Researcher: The target is mitochondrial palmitoyl-protein thioesterase ABHD10, from Hyphomicrobiales: MDDTAPTFMEAEGDRIAVRHRAGGAPGIVWLGGYRSDMKGTKAEALDQWAEAGGRAYTRHDYSGHGESGGEFRDGTISRWLGQSLVVLRRFTEGPQILVGSSMGAWIALRMIQELQKAGEGSRIGGLLLLAPAPDFTSDLMEPQLTDALRQDLATRGYIEEHSEYSPEPNIYTRALFEDGARNRVLLGLIDTHCPVHILQGMADPDVPYTHALKLVEHLPADDVTLSLIRDGDHRLSRPQDLAMMIGALEGLVERTR

The starting nanobody, numbered sequentially, is: QWQLVESGGGLVQAGGSLRLSCTASGFTGRIFSMGWYRQTAGNEREWVAFITDDRISIYADSVKGRFTISRDNAKNTVYLQMNSLKPEDTAVYYCAADVKLLFGTEEYWGQGTPVTVSS

This is the structural model for those sequences.
């Protein structure tokens, strides 16, 4: 199948690459993870599924990711959230199921909160959350920082992480951590007003499955399903994982008004 | 400087067995998982089997029941026991390691070891 070239739009001061497939409702919106792009295995599997079923499907790259402009080190949760809201509003109509992977699950939860505040909560008809990493800056990254790294972050404004992939280190900024703290969702109840299905691997090095259990405790909605995959990793991209993802998504389509 | 050093490849008759090993050294980060991909000429690399540092093993359907992956954490070494080999298992087998970042992983590959299964 020939991929269409992306459409570019300006969102929050950044040039954002978007891929949109027109089709039937409810539409599907893919929200990728930290350091990922919209042409990964799961996002492509959803595109094939959407094409086969005539389903509307929208995906984008955050600033500093994939085909979008901007610098990765300038990214914050708020910036990527704002971009995702613009994409939803400009490229989709009616209720959408958000499929959020890792950081994308955090973005999806924050999108629901912002849309509800704007009186647009009905735009979200379901959530499929894959290896969800809400609050990962505060809950998963910060506990790993040494005192020396905390000092560097406080005084220099960033820390460096050695990577054998590249002569350039990975950069984590103070702005990322401070903004992440302002976007935490695991401080109180998260009322999504829609069905939620979570897929979580038990072999996940980035998000311990107990973090998915914690998320469930914050979701008071009647329709929350958690599927734990004993040998699943953070990518959840094996053929059986993809089949499980698509099955869960089909279940959400059936339950969405 | 990191290394992934594979050994154990070679020529074997169909129905036979081989044991691959791969030793990781020189990594500064935690090696969360190790395992194997394989590649035939003109095709993309195919995921085969991986094992985590707490020994959760994962297999591709095409090798399940015939291949067994194991890991010696003290030696940073992964083993792939390949039994009941078929000609379609002929490939270059690449060791891979997923090394933990602050958030996320990076995947590193060895140079590969050829396996040929003759009929």
């Amino acid at each position: 199948m020939d991929d269409t070239a992306p459409t570019f739009m300006e969102a929050e001061g950044d040039r954002i690459a978007v891929r949109h497939r027109a089709g039937g409702a409810p539409g599907i919106v893919w929200l990728g993870g930290y350091r990922s792009d919209m042409k990964g295995t799961k996002a492509e599997a959803l595109d094939q599924w959407a094409e086969a079923g005539g389903r509307a499907y929208t995906r984008h790259d955050y600033s500093g990711h994939g085909e979008s402009g901007g610098e990765f080190r300038d990214g914050t949760i708020s910036r990527w959230l704002g971009q995702s809201l613009v994409v939803l509003r400009r490229f989709t109509e009616g209720p959408q199921i958000l499929v959020g992977s890792s950081m994308g699950a955090w973005i999806a939860l924050r999108m629901i909160q912002e849309l509800q505040k704007a009186g647009e909560g009905s735009r979200i008809g379901g959530l499929l959350l894959l290896a969800p990493a809400p609050d990962f800056t505060s809950d998963l990254m910060e506990p790993q920082l040494t005192d020396a790294l905390r000092q560097d972050l406080a005084t220099r404004g960033y820390i460096e992480e050695h990577s054998e992939y590249s002569p350039e280190p990975n950069i984590y900024t103070r702005a990322l951590f401070e903004d992440g703290a302002r976007n935490r969702v695991l401080l109180g109840l998260i009322d999504t007003h829609c069905p939620v299905h979570i897929l979580q691997g038990m072999a996940d090095p980035d998000v311990p499955y107990t973090h998915a259990l914690k998320l469930v405790e914050h979701l008071p909605a009647d329709d929350v399903t958690l599927s734990l995959i004993r040998d699943g990793d953070h990518r959840l991209s094996r053929p059986q994982d993809l089949a499980m993802m698509i099955g869960a998504l089909e279940g959400l389509v059936e339950r969405t008004r | 400087q990191w290394q992934l050093v594979e050994s154990g490849g070679g020529l074997v008759q169909a129905g036979g067995s081989l044991r691959l090993s791969c030793t990781a050294s020189g990594f500064t980060g935690r090696i969360f998982s190790m395992g194997w991909y394989r590649q035939t000429a003109g095709n993309e690399r195919e995921w085969v089997a991986f094992i985590t540092d707490d020994r959760i093993s994962i297999y591709a359907d095409s090798v399940k029941g015939r291949f067994t992956i194991s890991r010696d954490n003290a030696k940073n070494t992964v083993y792939l026991q390949m039994n009941s080999l078929k000609p379609e298992d002929t490939a270059v087998y690449y060791c891979a390691a997923d090394v933990k970042l602050l958030f996320g992983t990076e995947e590193y590959w060895g140079q590969g070891t050829p396996v040929t299964v003759s009929s």

Modeller: All structures and binding effects here are computed rather than measured, and may be mistaken.

Researcher: The first trial changes L to I at position 101 and Y to I at 108, in the binder's CDR3 loop. L101 touches target E161, and Y108 meets target E164 and Y165. Does this enhance binding?

Modeller: No, it reduces predicted binding. No reliable pose emerges, so contacts cannot explain why.

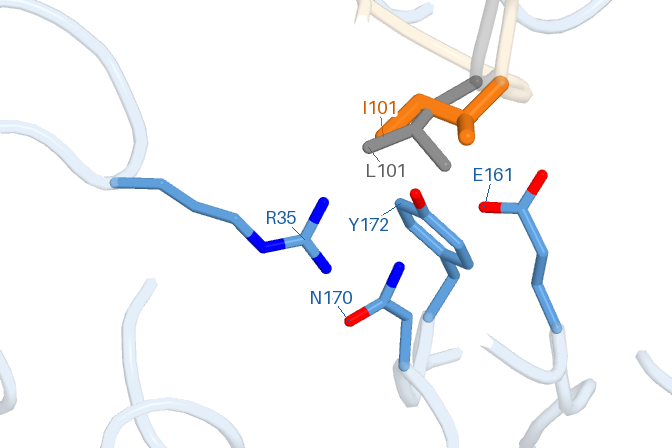
L to I at 101 near target R35, E161, N170 and Y172, with the old side chain gray, the new orange and the target's residues blue. The close-ups each come from a single predicted structure, whose polar contacts are dashed; the text goes by what most predictions agree on, which may be fewer bonds.

Researcher: Is the starting binder improved by L to H at 101 with E to W at 107? The leucine touches target E161, and E107's backbone hydrogen-bonds to target Y165.

Modeller: It appears not; predicted binding worsens greatly. The binder's placement is uncertain, and neither change can be blamed alone.

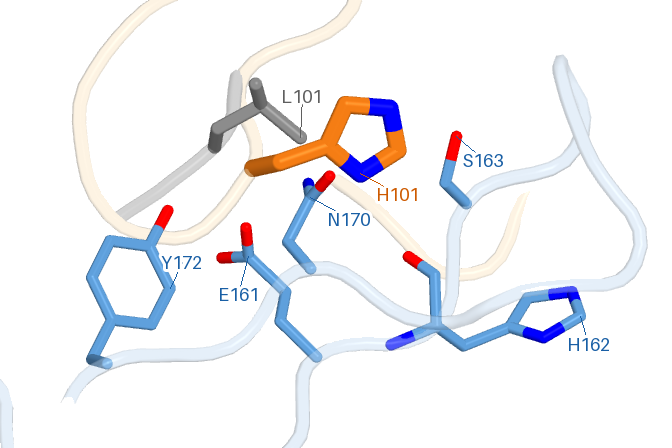
L to H at 101, overlaid on the earlier pose, near target E161, H162 and S163.

Researcher: Is binding impaired by T to S at 105 with E to K at 107? T105 rests against target P205, and E107 has that backbone bond.

Modeller: Not at all; predicted binding is greatly enhanced, making this the baseline. S105 keeps P205 and hydrogen-bonds to target D206 through backbone and side chain, while K107 retains the Y165 bond. Binder D98 and K100 gain contacts with P205 and D206, respectively. Smaller serine may fit this loop better, and lysine may suit the acidic surroundings, but their effects aren't separated.

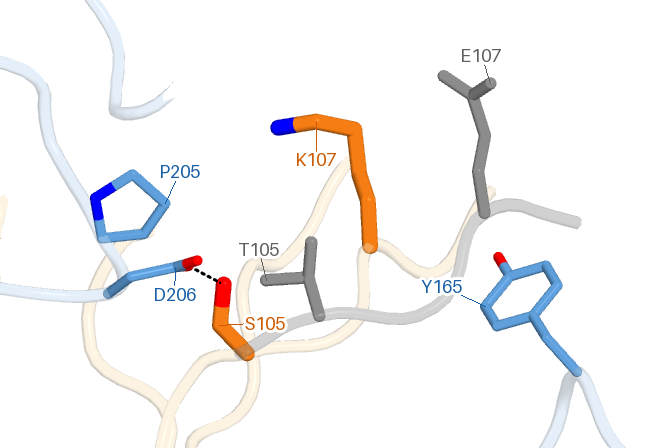
T to S at 105 and E to K at 107, with target Y165, P205 and D206.

Researcher: Binder E106 hydrogen-bonds to target S163 and E164 and touches Y165, while S105 holds D206. True or false: S to V at 105 with E to I at 106 would boost affinity.

Modeller: False; predicted affinity drops sharply. V105 still touches P205, and I106 touches S163 and Y165, but their hydrogen bonds vanish, as does binder K100's to D206. These target loops probably need polar partners.

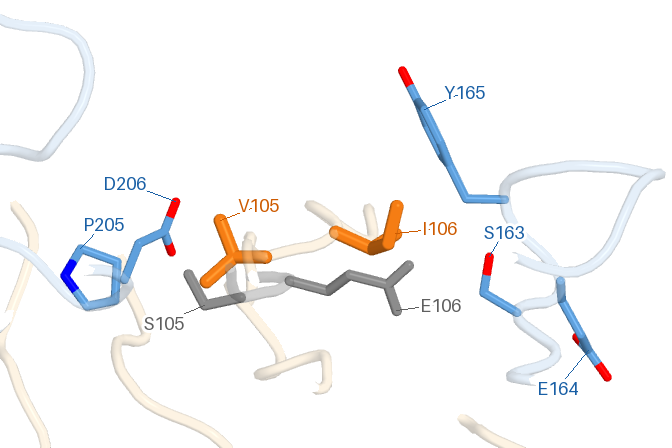
S to V at 105 and E to I at 106, with target S163, E164, Y165, P205 and D206.

Researcher: Binder K100 bonds to the target backbone at P205 and D206. L102 nestles among target M141, Q144, L145 and Y172. Does K to N at 100 with L to T at 102 enhance binding?

Modeller: No, it greatly reduces modelled binding. There is no dependable pose, so lost reach and hydrophobic packing are only guesses.

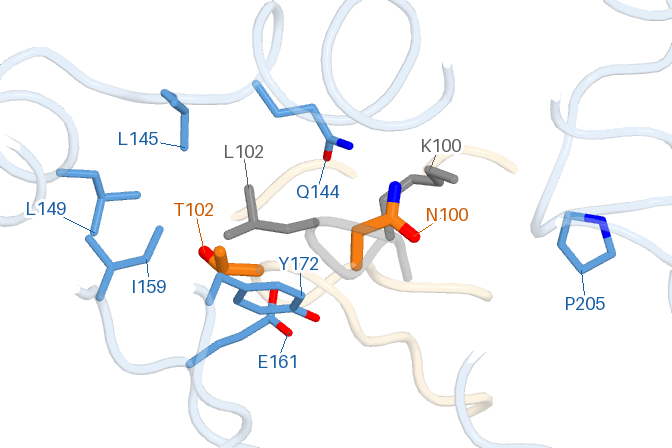
K to N at 100 and L to T at 102, overlaid on the earlier pose, near target Q144, L145, Y172 and P205.

Researcher: Is the binder improved by L to I at both 101 and 102, which touch target E161 and that patch around L145, respectively?

Modeller: It appears not; predicted binding is about level, so the baseline stays. I101 keeps E161, while I102 loses target Q144 and gains I159. Similar hydrophobic side chains seem tolerated, which hints that replacing Y108 drove the first trial's loss.

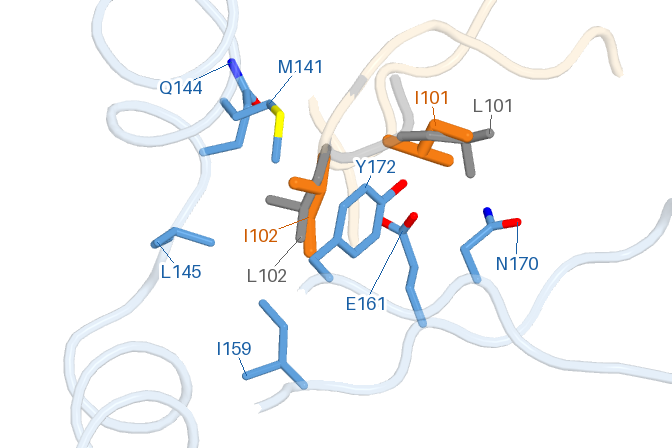
L to I at 101 and 102, with target M141, Q144, L145, I159 and E161.

Researcher: Is binding impaired by I to S at 58, in CDR2, with L to R at 101? In the baseline, they touch target R230 and E161, respectively.

Modeller: Not at all; it's predicted to be enhanced, and both changes carry forward. S58 hydrogen-bonds to target D231. R101 forms a salt bridge with E161 and bonds to target H162's backbone. Each gives an acidic residue a polar partner, so either could contribute.

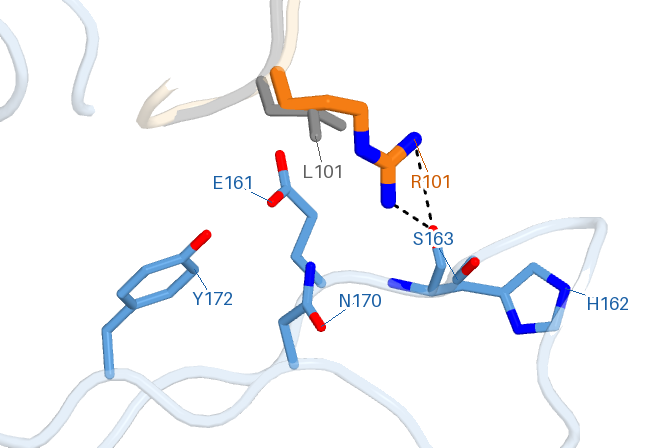
L to R at 101, with target E161, H162 and S163.

Researcher: Binder L102 now lies against target L145, E161 and Y172, while K107 only grazes Y165. True or false: L to Q at 102 with K to W at 107 would boost affinity.

Modeller: False; expected affinity falls steeply. Q102 bonds to target Q144's backbone but leaves L145 and Y172, and W107 merely brushes target D233 and R235. Lost hydrophobic packing is a plausible cause, though the lysine's charge goes too.

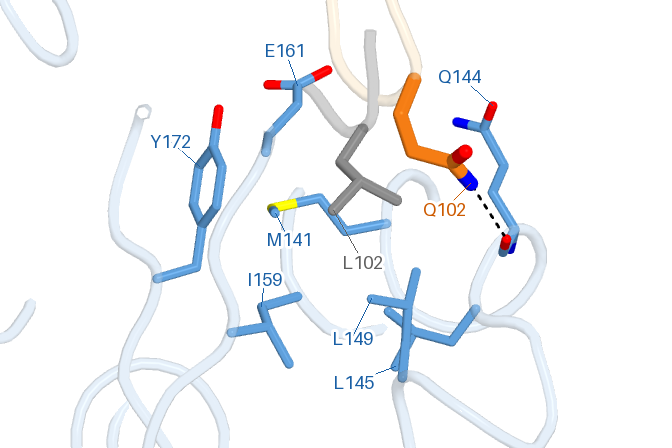
L to Q at 102, with target Q144, L145, E161 and Y172.

Researcher: Binder G104 has only faint contact with target P205 and D206. Does G to H at 104 enhance binding?

Modeller: No, it reduces predicted binding. H104 hydrogen-bonds to target E161, but binder R101 loses its salt bridge and its H162 bond. Histidine seems to compete for arginine's partner.

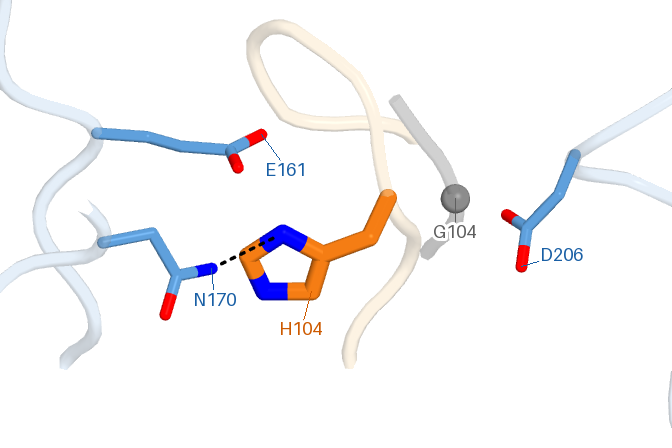
G to H at 104, with target E161, N170 and D206.

Researcher: Is the binder improved by S to Q at 58, where serine hydrogen-bonds to target D231?

Modeller: It appears not; computed binding worsens. Q58 lies against target R230 and D231 without that bond, perhaps being too long to align with it.

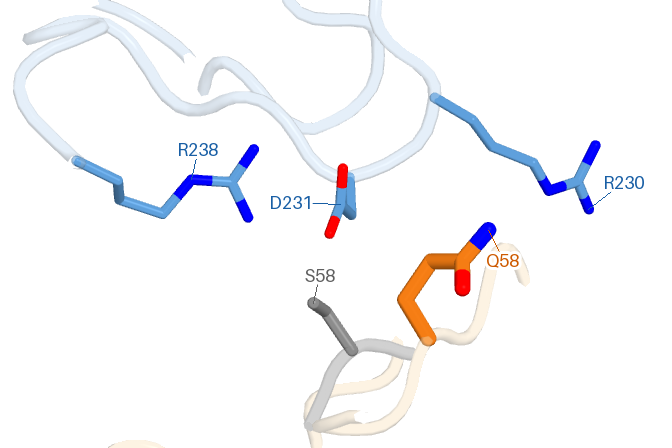
S to Q at 58, with target R230, D231 and R238.

Researcher: In CDR1, F32 covers target A203, D204 and P205. Is binding impaired by F to D at 32?

Modeller: Yes, severely impaired in the prediction. D32 keeps only P205, and binder R101 loses its salt bridge. Aspartate offers less packing surface and may be repelled by D204.

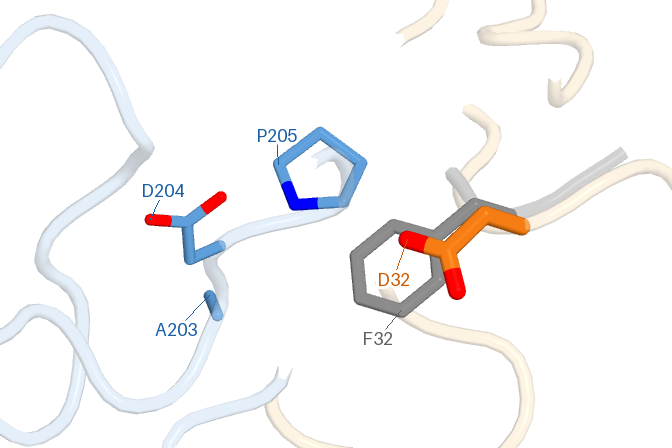
F to D at 32, with target A203, D204 and P205.

Researcher: True or false: F to W at 32, against those same three target residues, would boost affinity.

Modeller: False; predicted affinity goes far down. W32 touches all three, so the contacts don't explain it. The site may fit phenylalanine's size particularly well.

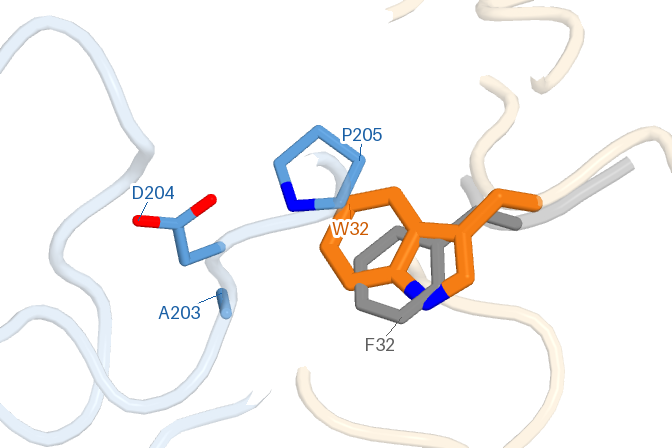
F to W at 32, with target A203, D204 and P205.

Researcher: Does S to R at 58, replacing the serine bonded to target D231, enhance binding?

Modeller: No, it sharply reduces modelled binding. R58 makes no salt bridge with D231 and only skims target M202 and Y209. Binder F32 and T52 lose target A203, and F50 loses D231. As with glutamine, length may be the problem.

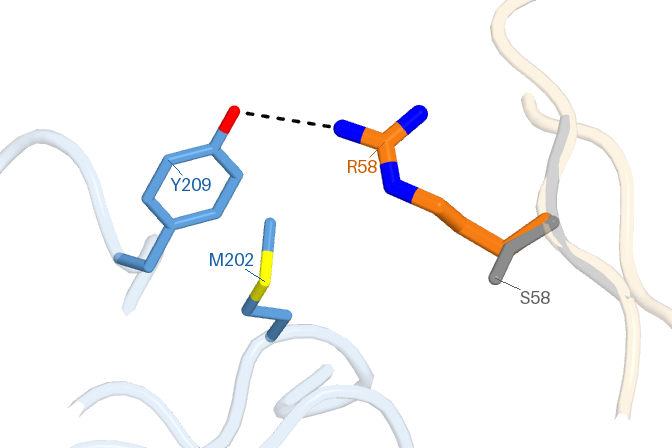
S to R at 58, with the old binder overlaid on the new pose, near target M202 and Y209.

Researcher: Is the binder improved by K to H at 100 with R to E at 101? K100 bonds to target P205 and D206, and R101 pairs with E161.

Modeller: It appears not; predicted binding is far worse. No trustworthy pose results, but removing positive charges and putting an acid near E161 plausibly suits this acidic surface poorly.

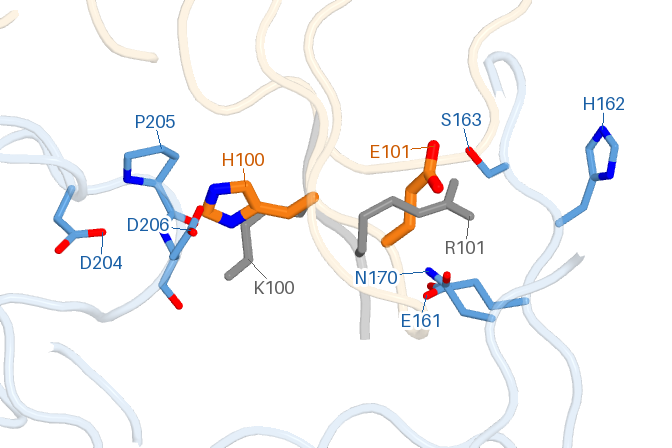
K to H at 100 and R to E at 101, overlaid on the earlier pose, near target E161, H162, P205 and D206.

Researcher: In CDR3, D98 hardly reaches target P205. Is binding impaired by D to I at 98?

Modeller: Not at all; predicted binding is enhanced, and this becomes the baseline. I98 settles against P205, and binder S57 gains a backbone bond to target R230. Isoleucine probably suits proline's nonpolar ring, while removing a negative charge near an acidic loop.

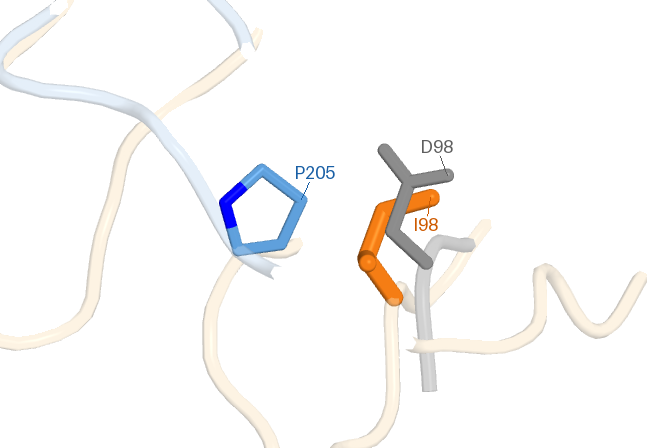
D to I at 98, with target P205.

Researcher: In CDR2, I56 touches target M202 and R230, while I98 meets P205. True or false: I to D at 56 with I to P at 98 would boost affinity.

Modeller: False; computed affinity plunges. The binder shifts, D56 has no stable contact, P98 only grazes target Y165, and F32 leaves its patch. Lost hydrophobic contact or proline's backbone constraint could be responsible.

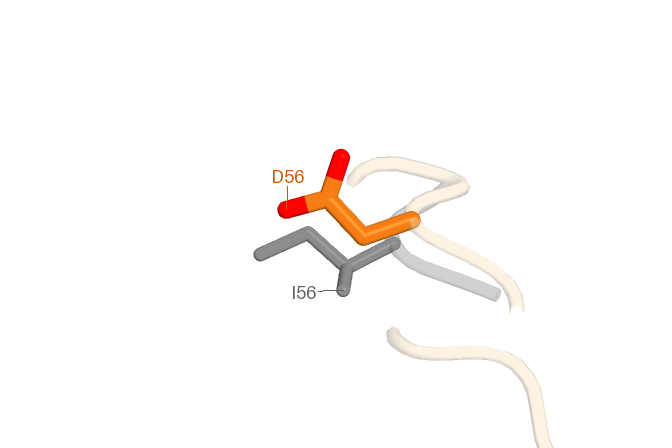
I to D at 56, with the old binder overlaid on the new pose and no target residue close enough to draw.

Researcher: Which design ranks best overall?

Modeller: The one carrying S58, I98, R101, S105 and K107. It is predicted to bind far better than the start, with a confidently modelled interface: QWQLVESGGGLVQAGGSLRLSCTASGFTGRIFSMGWYRQTAGNEREWVAFITDDRISSYADSVKGRFTISRDNAKNTVYLQMNSLKPEDTAVYYCAAIVKRLFGSEKYWGQGTPVTVSS

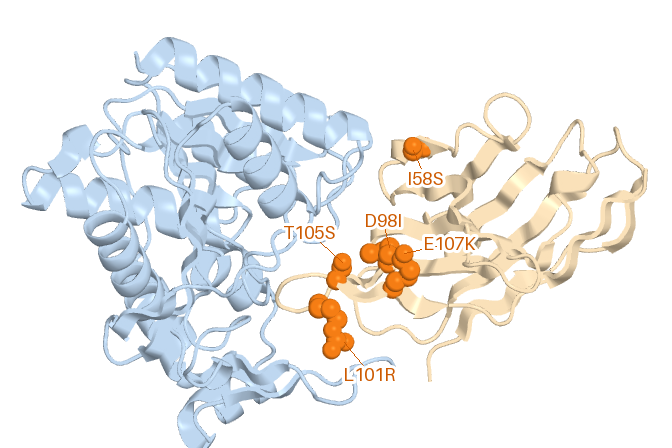
The final complex, with the target pale blue, the binder pale orange and side chains that differ from the start as orange spheres.

Researcher: What does this target want from a binder?

Modeller: The predictions favor a CDR3 that offers the target's acidic loops positive or hydrogen-bonding partners: binder R101 for E161, K100 and S105 for D206, and E106 for S163. They also favor hydrophobic packing, with binder L102 against L145 and Y172, F32 and I98 against P205, and Y108 against Y165. Binder F103, never varied, sits among target Y34, A133, F136 and M141. In CDR2, they favor small, polar S58 beside target D231, and I56 against M202. Several of these preferences rest on paired changes.

They disfavor long side chains at binder position 58, aspartate or tryptophan at 32, and histidine at 104. On paired evidence, they also disfavor polar residues at 102, acids at 56 or 101, proline at 98, and nonpolar replacements at 105 and 106.